# Substitutions in a minibinder against ribosomal protein bS18 alanine N-acetyltransferase

The target is [ribosomal protein bS18]-alanine N-acetyltransferase from Desulfurobacterium.

Target sequence: MRSLLVREFREEDLSSILKIEEESFSDPWSEGSFLKEAELPFSRFLVAEEGGKVVGYLIAWVIGKTCDINKIAVLPSFRRRGVGKELLKKLLEVLKEEGVEEVFLEVRESNVPAIKLYESLGFRRIGLREGYYGNENALVFLKTF

Starting binder: MSKEDAAVIAKLLPIYKRAYLAYLNAGLLDKEKPKERMEAIFNRMKYVLGGDEELVKELIKEYV

Folding the sequences together gives this model.
Amino acid sequence: MRSLLVREFREEDLSSILKIEEESFSDPWSEGSFLKEAELPFSRFLVAEEGGKVVGYLIAWVIGKTCDINKIAVLPSFRRRGVGKELLKKLLEVLKEEGVEEVFLEVRESNVPAIKLYESLGFRRIGLREGYYGNENALVFLKTF
Amino acid sequence: MSKEDAAVIAKLLPIYKRAYLAYLNAGLLDKEKPKERMEAIFNRMKYVLGGDEELVKELIKEYV
Repeated sequence: MRSLLVREFREEDLSSILKIEEESFSDPWSEGSFLKEAELPFSRFLVAEEGGKVVGYLIAWVIGKTCDINKIAVLPSFRRRGVGKELLKKLLEVLKEEGVEEVFLEVRESNVPAIKLYESLGFRRIGLREGYYGNENALVFLKTF
Repeated sequence: MSKEDAAVIAKLLPIYKRAYLAYLNAGLLDKEKPKERMEAIFNRMKYVLGGDEELVKELIKEYV
């Protein structure tokens, strides 16, 4: 298998990102939304690439010494291959080097695979937001460095 | 403000409120860190809104 590379977003990735979005969500973000993220100086927009093919992405915001992970998606055919884990590991590496102290995320209460992944990376549950996803609650996770 | 800008602001406002509540709940000697976070979030909203500080204040007032 070709090696997985995690790197910063480039505008030429956009068509691949939109495909991942369309295949992953019923209400996909627009092209304009992803371009806006690329403009924000506080955004960290990472892409996972295997053999030149973009297979996943992650968007997070760094504000002061905290980070909020806003979005992570992996092409369905590339799930269960560690792509999400490598995206998160690279982000956490960058955040530690930047002096970030706290990393927050929300996850669907039913998303047990994601919860286990976050726990394996040192995130711990700190709360719950009722109805955050409409008919489903969100668990709030925190990692401290 | 554009649709994209509004979406970013809509996500920044809850983050600001989290810092604001931390500030309110902090003891007098512990207010420095939550205040610095509020200022950082405020500056991000101001950046998104083209430097319009008064609009940022208005949006915070309505949200908080």

All structures and effects on binding described here come from computational prediction, and none from laboratory measurement.

## 1. L12F and R44I

This candidate carries L12F in binder helix 1 and R44I in helix 2, and predicted binding is weaker than for the starting design. Leu12 originally packs against target Trp61, and Arg44 against target Phe42 and Ile63. Phenylalanine may be too bulky or isoleucine awkwardly branched, but the variant has no reliable placement to show which. The starting design remains the current lead.

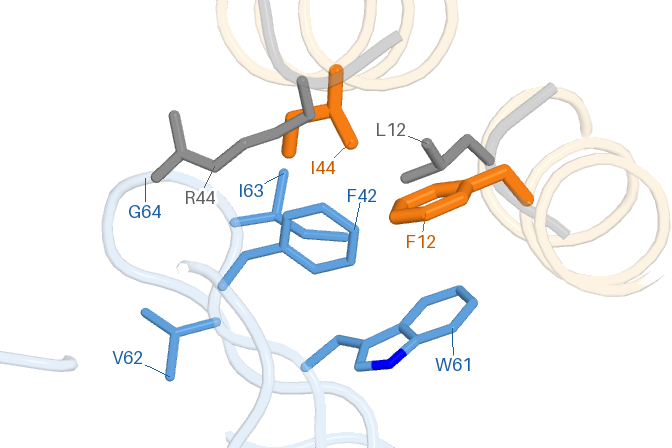
R44I and L12F near target Phe42, Trp61 and Ile63, with old side chains gray, new ones orange and target residues blue. These views use one predicted model apiece and draw its polar contacts as dashes; a bond that most other predictions lack is treated as absent in the text.

## 2. L12I and I41M

With L12I and I41M, computed binding drops sharply. In the current lead, Leu12 meets target Trp61, and Ile41 in helix 2 meets target Ile63. Both replacements are hydrophobic, yet no dependable complex emerges, suggesting that shape matters at one or both sites.

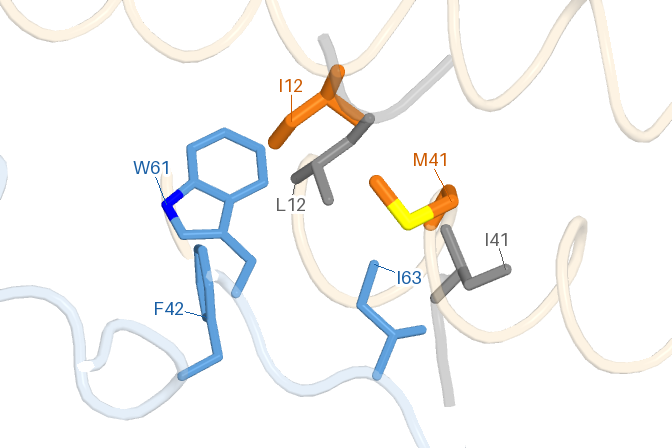
L12I and I41M beside target Phe42, Trp61 and Ile63.

## 3. V8I and R37E

V8I and R37E together make predicted binding much stronger. Ile8 in helix 1 keeps valine's partners, target Lys36, Leu40 and Trp61, and its extra carbon may fill the space better. In helix 2, Arg37 merely rested against target Thr66, whereas Glu37 hydrogen-bonds to it and to the backbone of target Lys65. Binder Ile15 loses contact with target Ile63. Both substitutions are carried forward, their separate shares unresolved.

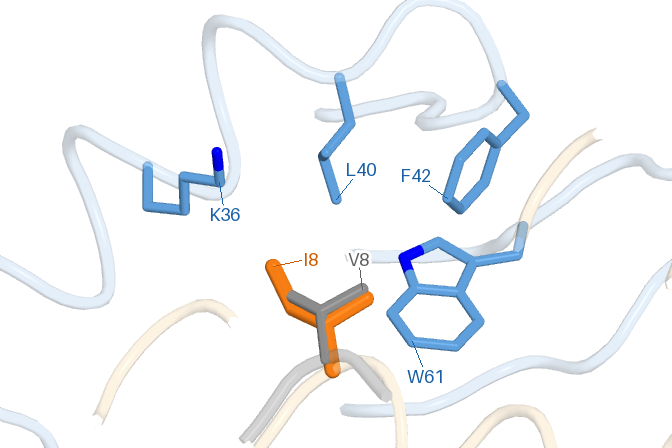
V8I among target Lys36, Leu40, Phe42 and Trp61.

## 4. S2T and E37R

Computed binding falls steeply with S2T and the reversion E37R. Binder position 2, in a loop, makes no steady contact in either form. Arg37 touches target Thr66 and forms a salt bridge with target Glu102, but the glutamate's hydrogen bonds disappear, and binder Leu12 loses its contact with target Phe42. The salt bridge seems a poor substitute for those hydrogen bonds.

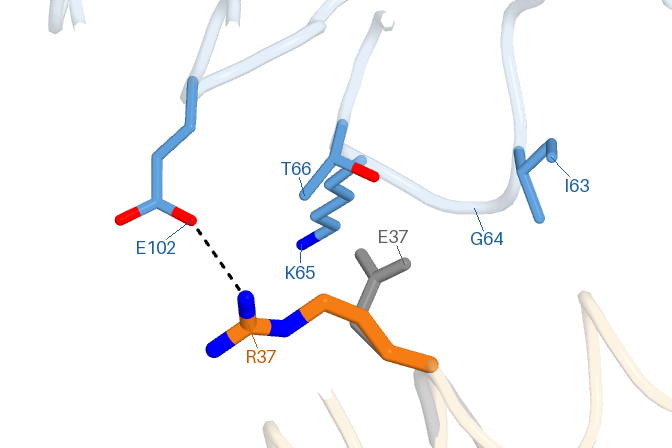
E37R near target Lys65, Thr66 and Glu102.

## 5. D5S and E37L

The pair D5S and E37L leaves predicted binding far weaker. Serine lacks the charge with which Asp5 in helix 1 pairs with target Lys36, and a leucine side chain cannot hydrogen-bond to target Lys65 or Thr66. Either loss could explain why the binder's position becomes uncertain.

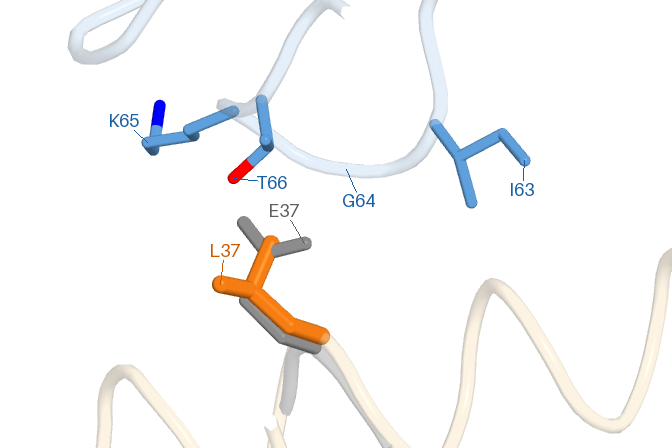
E37L, laid onto the earlier design's pose, near target Lys65 and Thr66.

## 6. K11L and E37K

For K11L with E37K, computed binding goes down greatly. Lys11 in helix 1 had lain against target Trp61, as a lysine's long carbon chain can. Lys37 cannot accept hydrogen bonds as glutamate does, which fits the results with arginine and leucine. No trustworthy arrangement is found, however, and K11L may contribute.

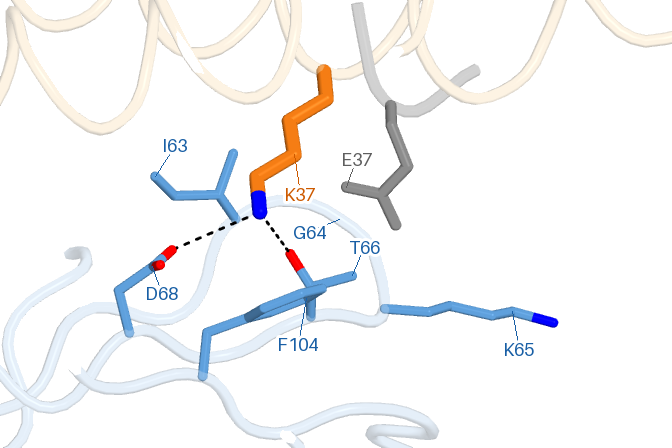
E37K near target Lys65, Thr66 and Asp68.

## 7. L12M, I15T and R18L

This candidate combines L12M, I15T and R18L in helix 1, and predicted binding is much weaker. In the current lead, Leu12 contacts target Phe42 and Trp61, Ile15 contacts target Trp61 and Asp68, and Arg18 forms a salt bridge with that aspartate while touching target Phe104. The variant cannot be placed reliably, plausibly because it loses both hydrophobic surface and a charge pair.

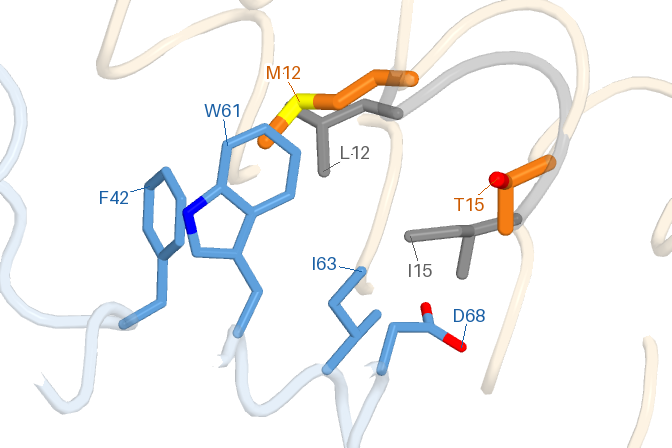
L12M and I15T beside target Phe42, Trp61, Ile63 and Asp68.

## 8. E4L, D5E and I8F

E4L, D5E and I8F send computed binding far down. All three original helix 1 residues touch target Lys36. The substitutions remove one nearby acid, lengthen another and put a rigid ring where Ile8 fits against target Leu40 and Trp61. With the complex poorly defined, the cause stays open.

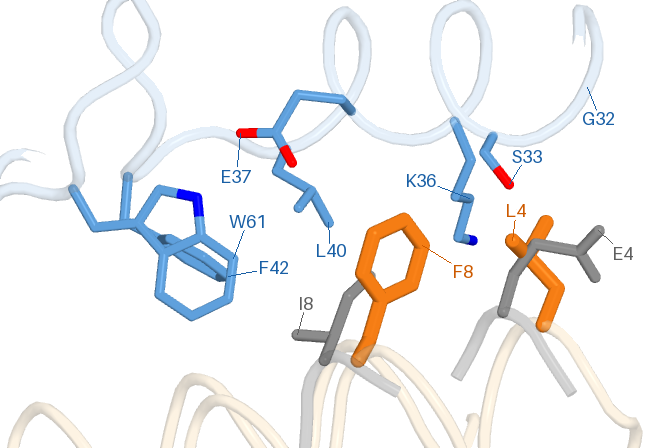
I8F and E4L near target Ser33, Lys36, Leu40 and Trp61.

## 9. E4Q, K11L and R18G

Predicted binding weakens greatly with E4Q, K11L and R18G. Gln4 removes a negative charge beside target Lys36, and Leu11 shortens the side chain that lay on target Trp61. Gly18 gives up the salt bridge to target Asp68 and may loosen the helix. The model settles on no convincing arrangement.

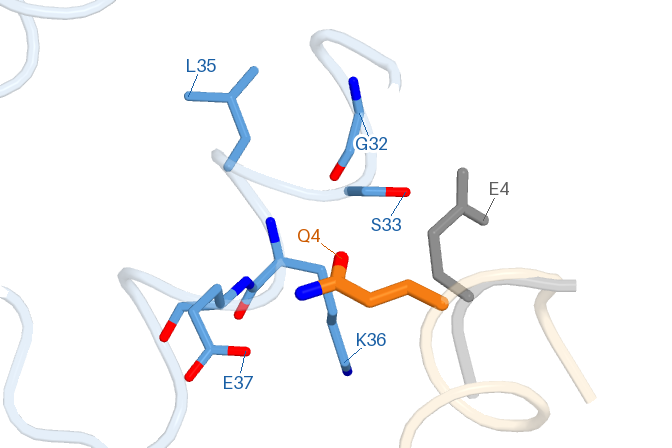
E4Q, laid onto the earlier design's pose, near target Gly32, Ser33 and Lys36.

## 10. I15A and R18L

Under I15A and R18L, computed binding again declines heavily. Alanine offers target Trp61 less surface than isoleucine, and leucine cannot pair with target Asp68. Like the other candidates lacking Arg18, this one has no secure placement, which suggests that the arginine matters, though it is never replaced alone.

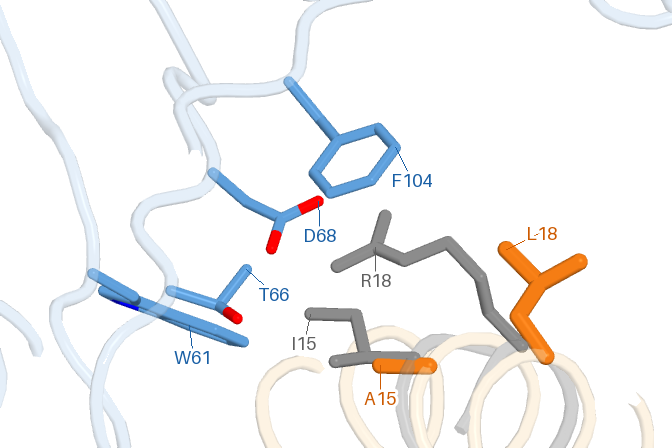
R18L and I15A, laid onto the earlier design's pose, near target Trp61, Asp68 and Phe104.

## 11. L28E and N43E

With L28E in a binder loop and N43E in helix 2, predicted binding is far stronger. Neither position touches the target steadily before or after, so the contacts do not explain the gain. An effect on the binder's fold or overall charge is possible. This candidate becomes the current lead.

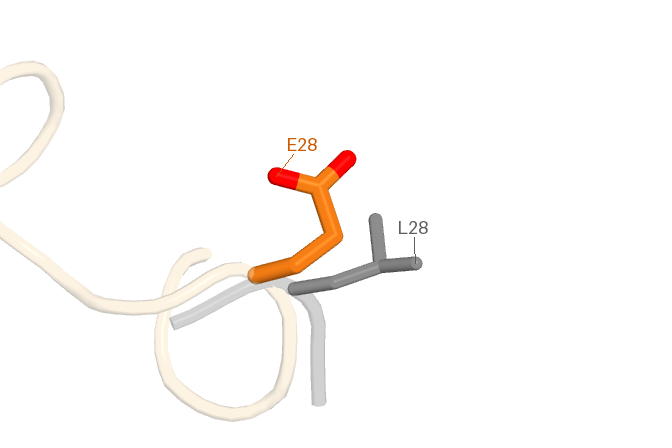
L28E, with no target residue close enough to be drawn.

## 12. L12I and K33I

L12I paired with K33I lowers computed binding considerably. Ile12 still meets target Trp61 but misses target Phe42, perhaps because it branches closer to the backbone than leucine. In helix 2, Ile33 loses lysine's salt bridge with target Glu101 and finds no other steady partner. Both losses may count.

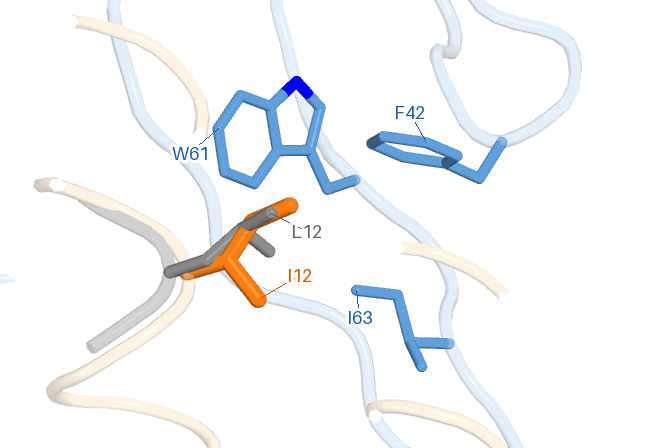
L12I beside target Phe42, Trp61 and Ile63.

## 13. I15L, A22L and R44A

The substitutions are I15L, A22L and R44A, and computed binding goes up. Leu15 keeps isoleucine's contacts with target Trp61 and Asp68, while position 22 in helix 1 still has no steady target partner. Ala44 retains target Phe42 but gives up Ile63. The contacts offer no clear reason for the gain, although leucine and alanine both suit helices. All three are carried forward.

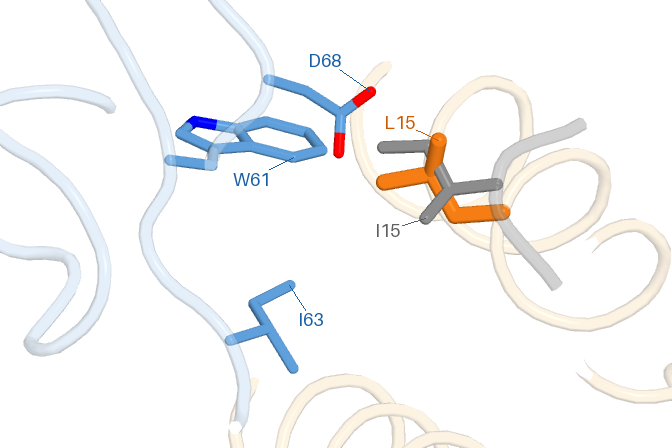
I15L near target Trp61, Ile63 and Asp68.

## 14. E4D, L15I and A40I

Predicted binding is much weaker with E4D, L15I and A40I. The shorter Asp4 trades packing on target Gly32 and Lys36 for hydrogen bonds to target Ser30 and Ser33. Ile15 keeps its partners, and Ile40 in helix 2 meets target Ile63 as alanine did. However, binder Glu37 loses its bond to the target Lys65 backbone, and binder Tyr47 and Val48 part from target Pro41 and Phe42. The bulkier Ile40 may push helix 2 outward.

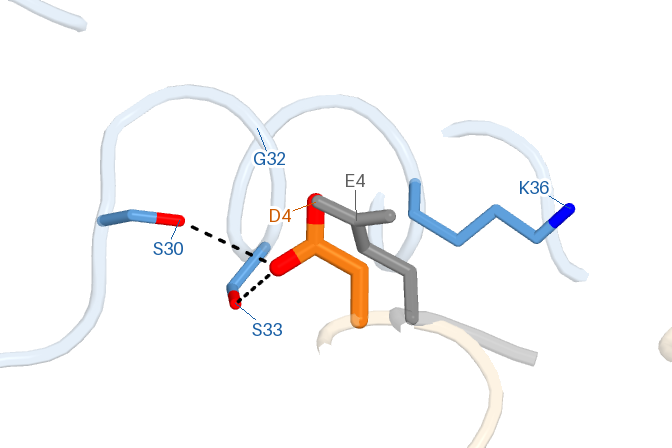
E4D near target Ser30, Gly32, Ser33 and Lys36.

## 15. E4M, L15M and I41L

E4M, L15M and I41L bring a large fall in computed binding. The uncharged Met4 touches target Gly32 but no longer Lys36. Met15 and Leu41 keep their predecessors' partners, yet binder Leu12 slips off target Phe42. Small changes of shape may therefore disturb packing elsewhere.

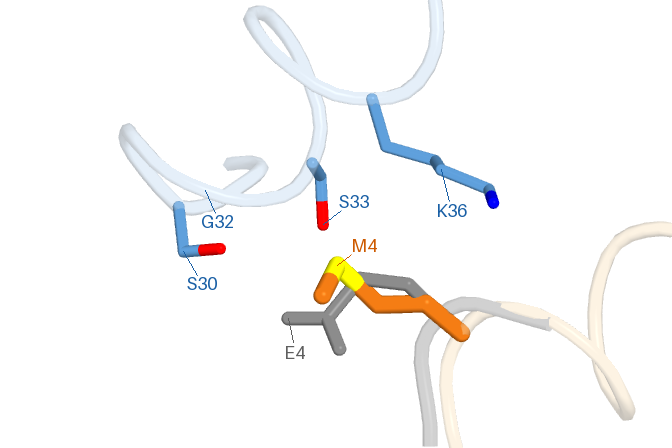
E4M near target Gly32, Ser33 and Lys36.

## 16. I8W, K33D and Y47M

With I8W, K33D and Y47M, predicted binding is far weaker. Trp8 additionally reaches target Ser33 and hydrogen-bonds to the target's Glu37, while Met47 adds target Phe42 to tyrosine's contact with Pro41. But Asp33 cannot keep the salt bridge to target Glu101, and binder Glu4, Leu12 and Leu15 lose target Lys36, Phe42 and Trp61, respectively. The large indole may gain its contacts by displacing its neighbors.

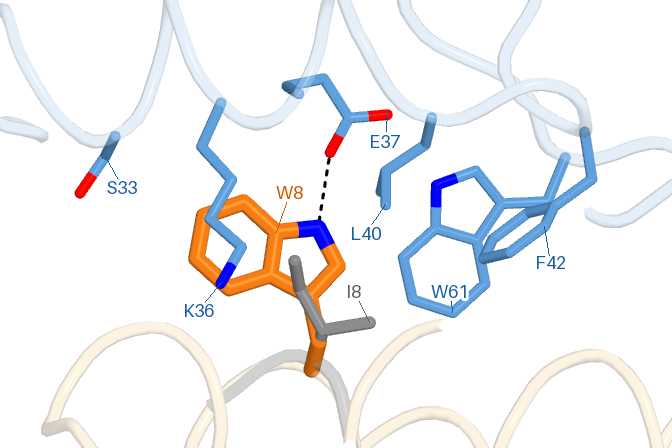
I8W among target Ser33, Lys36, Glu37, Leu40 and Trp61.

## The final design and what the predictions favor

Candidate 13 is the best overall, carrying V8I, I15L, A22L, L28E, R37E, N43E and R44A. Its modelled interface is well defined, and its predicted binding is much stronger than at the start.

Final binder: MSKEDAAIIAKLLPLYKRAYLLYLNAGELDKEKPKEEMEAIFEAMKYVLGGDEELVKELIKEYV

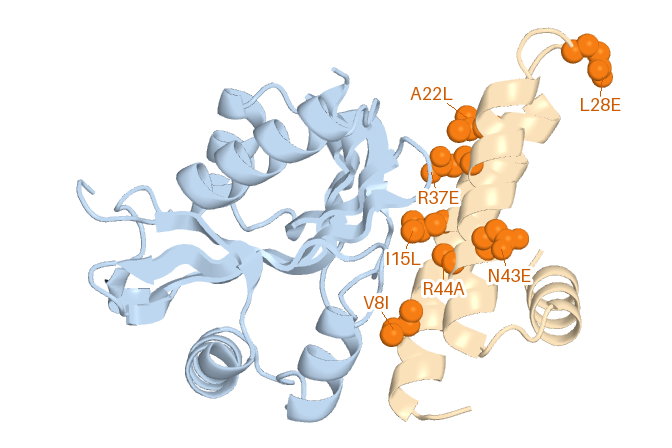
The final complex, with the target pale blue, the binder pale orange and side chains that differ from the start as orange spheres.

The predictions favor closely fitted, mostly aliphatic side chains on the target's hydrophobic surface. Binder Ile8, Leu12, Leu15 and Lys11 cover target Trp61, with Leu12 also reaching Phe42. Binder Ala40 and Ile41 meet target Ile63, while Ala44, Tyr47 and Val48 lie along target Pro41 and Phe42.

Around this surface, they favor complementary polar groups. The best supported is binder Glu37, hydrogen-bonded to target Thr66 and the Lys65 backbone. Binder Glu4 and Asp5 suit target Lys36, Lys33 pairs with target Glu101, and Arg18 pairs with target Asp68 despite the like charge of target Arg129 nearby. The glutamates at binder positions 28 and 43 are favored as a pair, for reasons unknown.

Since substitutions come in groups, individual preferences remain inferences. The predictions argue against aromatic residues at binder positions 8 and 12, isoleucine at 12 or 40, small residues at 15, and giving up the salt bridges or Glu37's hydrogen bonds, even in exchange for new contacts.